# Minibinder mutations at an arginine-rich face of toxin HigB-1

An arginine projects from the middle of a helix in the toxin HigB-1, with more basic residues on one side of it and a patch of small, mostly nonpolar ones on the other. A 64-residue minibinder is modelled across this site. Every structure here is computed, and every verdict on binding comes from a prediction about the interface, not from a measurement.

Target sequence: MIKNFASRETENLFRGRSPQRLPGDLQRRTLRKLSAINAAVALGDLRRIPGNRLEKLKGARSGQHSVRINDQWRICFVWRDGDAHEVEIVDYHR

Starting binder: MEDEYSDEEAIIFALSAMDETDDPKVREEARKLYKKYKPYLKKHPKKYKDLLPNDDFDFDDLDQ

The binder's first helix presents D19 and E20 to that arginine, target R32, and its neighbours R29 and K33. Its third helix and the following loop meet target R28. The starting design is the first running best.

## S16->D and E20->M

Binder S16 rests against target I49, while binder E20 forms salt bridges with target R29 and K33 and lies against G51. Together, the mutations are expected to reduce affinity. The candidate cannot be placed reliably, but removing a carboxylate from beside basic residues is a plausible cost.

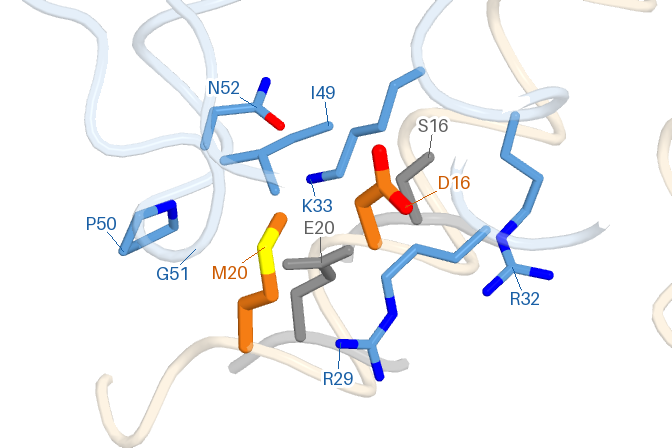
S16->D and E20->M are overlaid on the earlier pose, with old side chains gray, new ones orange and target residues, including R29, K33 and I49, blue. Each close-up shows one of several predicted models, with close polar atoms joined by dashes; the text goes by what most predictions agree on, which may be fewer bonds.

## I12->Q, F13->V and S16->V

In the first helix, I12 covers target S35 and A36, and binder F13 and S16 meet target I49. Predicted binding is weaker with these replacements. No dependable pose emerges; a polar glutamine and the loss of an aromatic ring may leave less nonpolar surface buried.

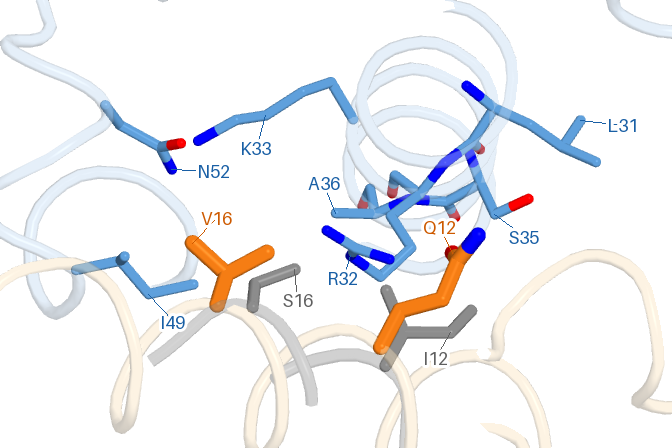
I12->Q and S16->V are laid onto the earlier pose near target S35, A36 and I49.

## D19->S

Binder D19 pairs its charge with target R29 and R32. Serine here is predicted to be deleterious. The new contacts are uncertain, but a neutral hydroxyl is probably a poor substitute for a carboxylate between arginines.

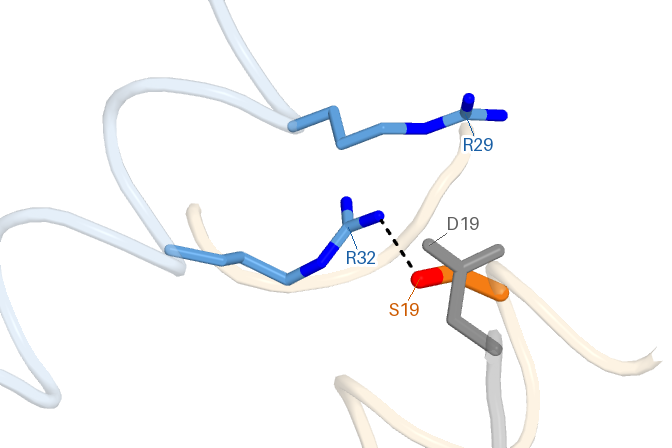
D19->S is shown with target R29 and R32.

## E9->D and D50->L

Binder E9 touches target A39 and sits near the like charge of target D45. Binder D50, in the third helix, only grazes target R28 and L31. This candidate is predicted to bind worse. Its placement is unresolved, though aspartate at position 9 would keep a negative charge near target D45.

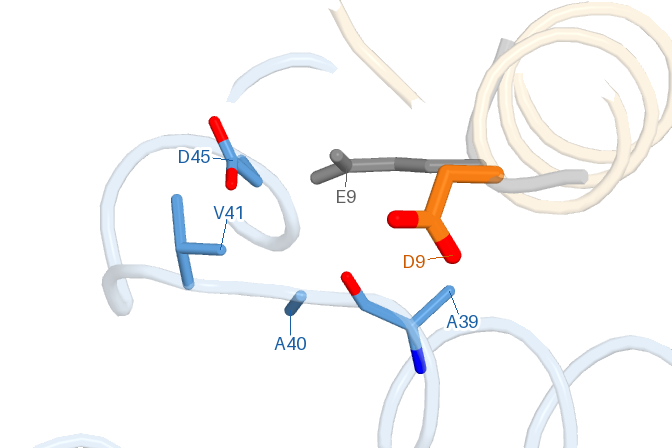
E9->D is superimposed on the earlier pose beside target A39 and D45.

## K49->R

Binder K49, in the third helix, hydrogen-bonds through its backbone to target R28. Although it preserves the charge, arginine is predicted to be harmful. There is no trustworthy pose, and the original backbone contact does not explain the side-chain preference.

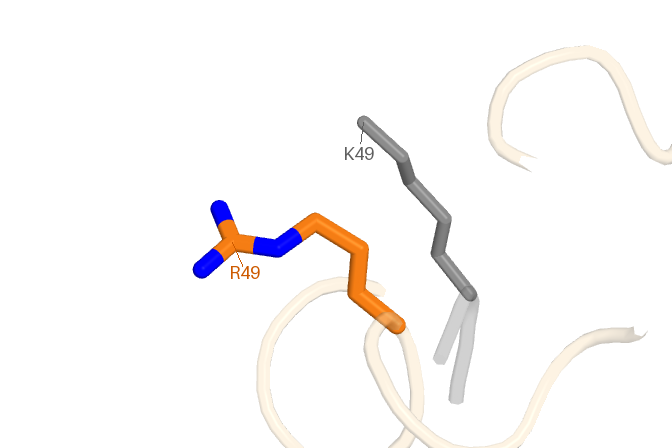
K49->R is shown with no target residue close enough to draw.

## N54->K

N54 lies in the binder's last loop, at the edge of contact with target R28. Lysine is expected to reduce affinity. The model does not settle on a binding mode, and the cause is unclear.

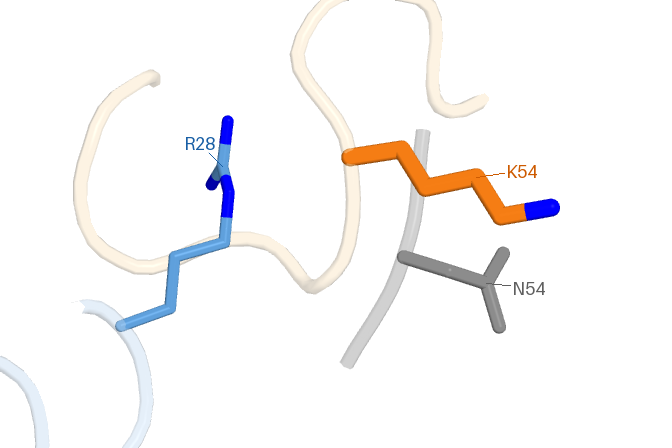
N54->K appears beside target R28.

## E9->M and D50->H

This candidate replaces binder E9, which lies against target A39 near D45, and binder D50, which skims target R28 and L31. Predicted binding is far stronger, and both mutations enter the running best.

M9 now lies against target A39 and D45, and H50 against target L31. Elsewhere, binder Y5 gains contact with target V41, binder I12 reaches target R32, and binder F13 shifts from target I49 to P50. Packing is lost between binder S16 and target I49, and between binder D19 and target R32. Methionine plausibly relieves charge repulsion while covering a nonpolar patch, but its contribution cannot be separated from the histidine's.

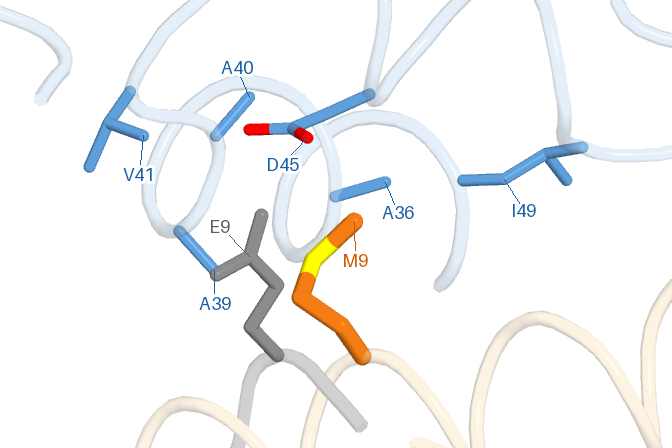
E9->M is shown among target A36, A39, V41 and D45.

## M9->E, K49->R and N54->E

In the running best, M9 contacts target A39 and D45, the K49 backbone bonds to target R28, and N54 brushes the same arginine. The candidate is predicted to bind far worse. It has no reliable pose. Restoring an acid near target D45 is a likely liability, although K49->R is also predicted to be harmful alone in the starting design.

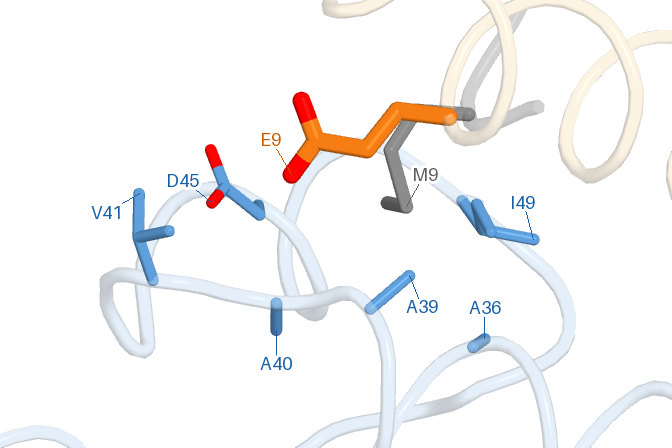
M9->E is shown near target A39, A40 and D45.

## Y5->A and E8->D

Binder Y5 lies over target A39, A40 and V41 and hydrogen-bonds to their backbone, whereas binder E8 has only marginal contact with target S35 and A39. The pair is predicted to be deleterious.

A5 and D8 scarcely reach target A39, and binder I12 loses target R32. New contacts link binder F13, D19 and H50 to target R48, R32 and S35 respectively, but apparently do not compensate. Alanine is probably too short to do the tyrosine's work, and its side chain cannot donate a hydrogen bond.

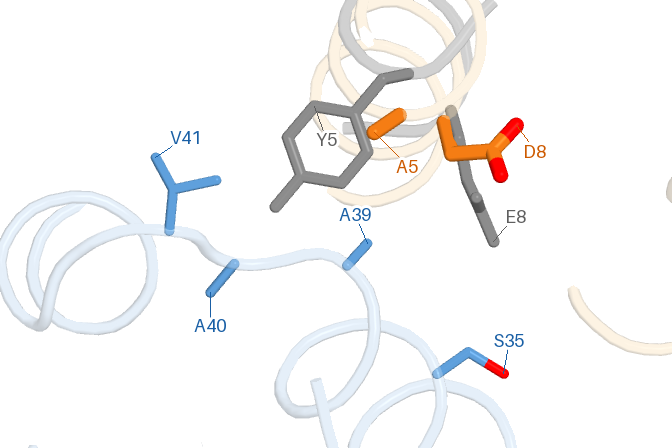
Y5->A and E8->D are shown with target S35, A39, A40 and V41.

## Y5->R, T21->S and N54->K

Binder Y5, bonded to the target backbone from A39 to V41, changes along with T21, which leans on target P50, and N54, which grazes target R28. The combination is expected to enhance affinity and becomes the running best.

R5 keeps hydrogen bonds to the backbone of target A39 and A40, while S21 and K54 only brush target P50 and R28. Binder D19 regains packing against target R32, and binder L51 loses its backbone bond to that residue. Arginine's reach and donor groups seem suited to exposed carbonyls, but no mutation is isolated here. N54->K, predicted to be harmful alone in the starting design, may be a passenger or depend on context.

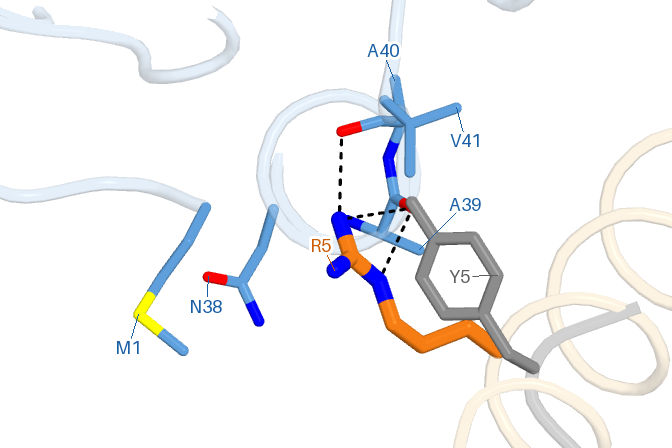
Y5->R is shown beside target M1, N38, A39, A40 and V41.

## S16->L and S21->T

Binder S16 now hydrogen-bonds to target R32, and binder S21 is just within reach of target P50. With these mutations, predicted binding is weaker.

L16 presses against target R32, K33 and I49, and T21 has no lasting contact. Binder M9 and L51 gain contacts, but binder A17 leaves target P50, binder D19 loses packing against target R32, and the binder's K49 backbone releases target R28. Leucine cannot make serine's side-chain hydrogen bond, and its bulk may displace the helix.

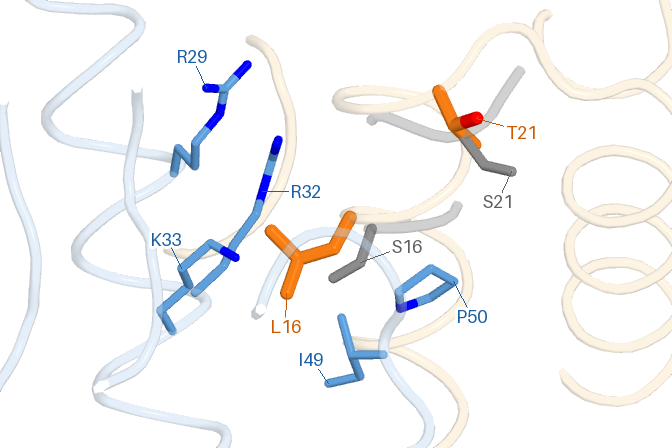
S16->L and S21->T are shown with target R32, K33, I49 and P50.

## K35->R

Binder K35 is in the second helix and makes no persistent contact with the target. The mutation is predicted to be neutral and is not carried forward. Arginine also stays clear of the target, which probably explains the lack of effect.

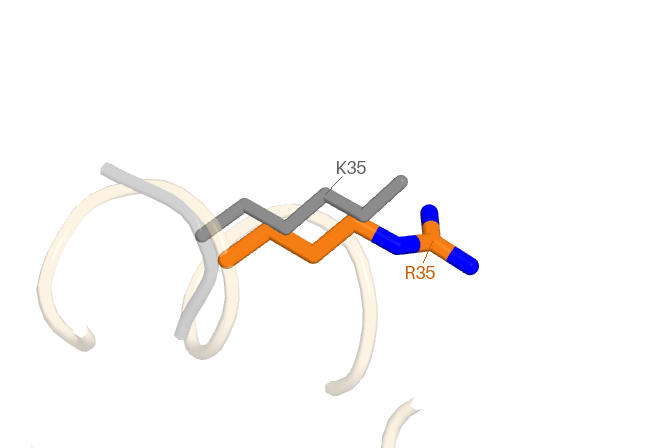
K35->R is shown without target residues, as none is near enough.

## D19->T

Binder D19 forms salt bridges with target R29 and R32 and lies along the latter. The threonine candidate is predicted to bind worse.

T19 offers a hydrogen bond to target R32 in place of the ion pairs. Binder L51 recovers its backbone bond to that arginine, but binder S16 loses its own bond there, and binder E20 loses its salt bridge to target R29. As with serine, the missing charge is the likely cause.

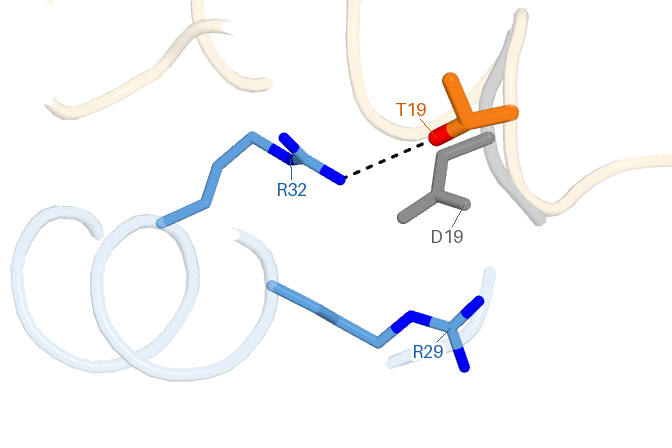
D19->T appears with target R29 and R32.

## K54->E

Binder K54 makes only glancing contact with target R28. Reversing its charge is predicted to be harmful. E54 remains marginal and forms no salt bridge with that arginine, while binder S16 loses its hydrogen bond to target R32. The local contacts do not account for the result.

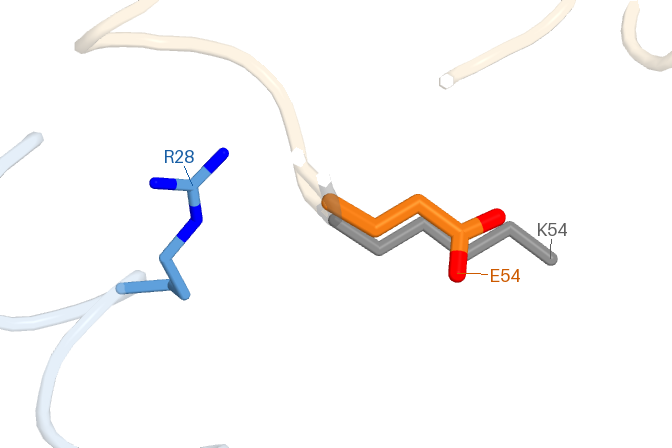
K54->E is shown next to target R28.

## E8->L, A17->L and D19->S

Along the binder's first helix, E8 skims target S35 and A39, A17 sits against target P50, and D19 pairs with target R29 and R32. These mutations are expected to reduce affinity greatly. No credible pose is found. Losing the aspartate probably contributes, and leucine at position 17 may crowd the proline.

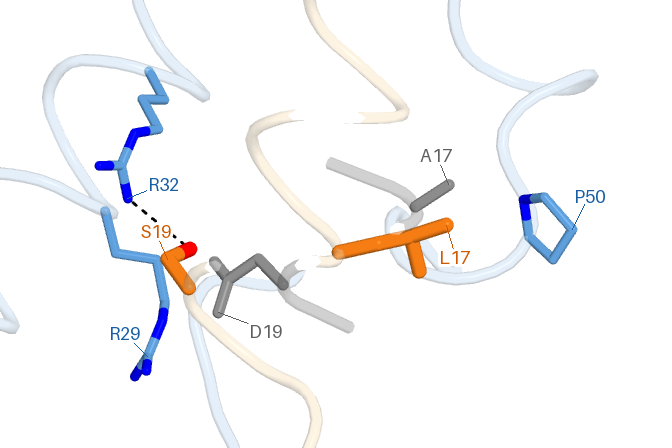
A17->L and D19->S are shown with target R29, R32 and P50.

## D19->W and P53->W

Tryptophans replace binder D19, the partner of target R29 and R32, and binder P53, a loop residue on the fringe of target R28. Predicted binding is much weaker. The arrangement of the complex is uncertain. The charge at position 19 is again missing, and the large rings or the loss of proline's rigidity may add to the cost.

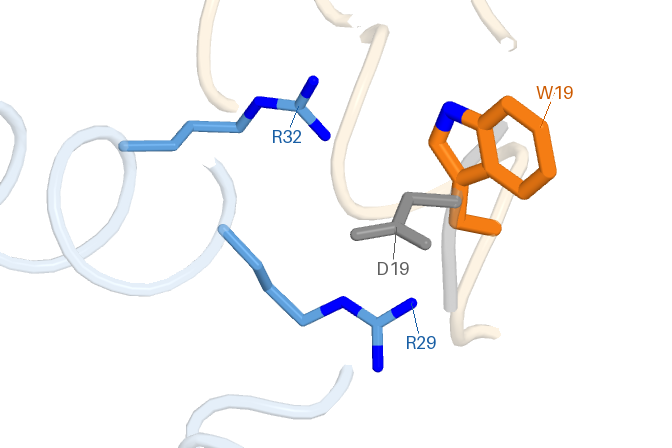
D19->W is shown beside target R29 and R32.

## L62->Y

Binder L62, in the loop near the C terminus, has no stable contact with the target. Tyrosine is predicted to be beneficial and joins the running best. Y62 makes no steady contact either, so the interface offers no explanation.

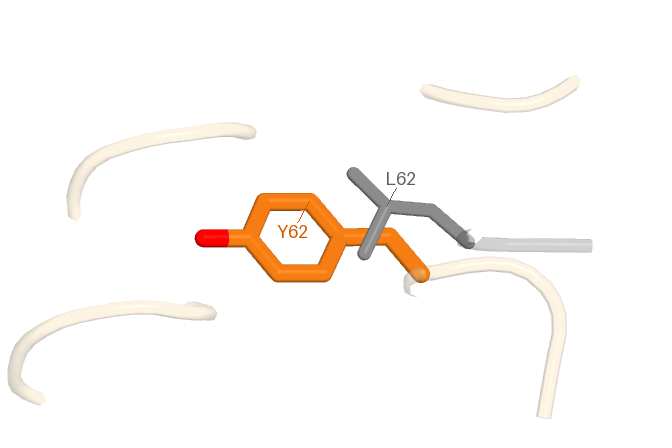
L62->Y is shown with no target residue in drawing range.

## Y5->R, E9->M, T21->S, D50->H, N54->K and L62->Y together

The overall best design carries these mutations. It is predicted to bind far better than the starting binder, and its interface is modelled with confidence.

Final sequence: MEDERSDEMAIIFALSAMDESDDPKVREEARKLYKKYKPYLKKHPKKYKHLLPKDDFDFDDYDQ

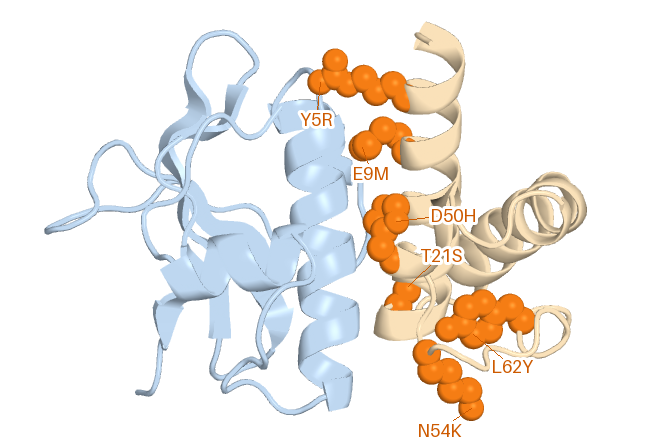
The whole final complex shows the target in pale blue and the binder in pale orange, with side chains that differ from the start as orange spheres.

## What HigB-1 wants from a binder

The predictions favor acidic side chains facing target R29, R32 and K33. The clearest case is binder D19, where serine or threonine alone weakens predicted binding. Binder E20 adds salt bridges to target R32 and K33 in the final model, and the small, polar S16 hydrogen-bonds to target R32. Every candidate replacing that serine is predicted to bind worse, though each also carries other mutations.

Beside the basic cluster, the predictions favor nonpolar cover: binder I12 over target S35 and A36, binder F13, A17 and V26 around target P50, and binder M9 over target A39 and D45. Binder position 5 appears to need a long hydrogen-bond donor, such as arginine or tyrosine, to reach the target backbone at A39 and A40. Binder H50 covers target L31, while the binder's D55 side chain and its backbone at K49 and L52 hold target R28.

The predictions argue against removing the charge at binder position 19 and against arginine at 49. Less directly, they disfavor an acid at position 9, a very short side chain at 5, and added bulk at 16 or 17. Opposite charge alone is not enough at the rim, where glutamate at binder position 54 is expected to reduce affinity despite the nearby arginine.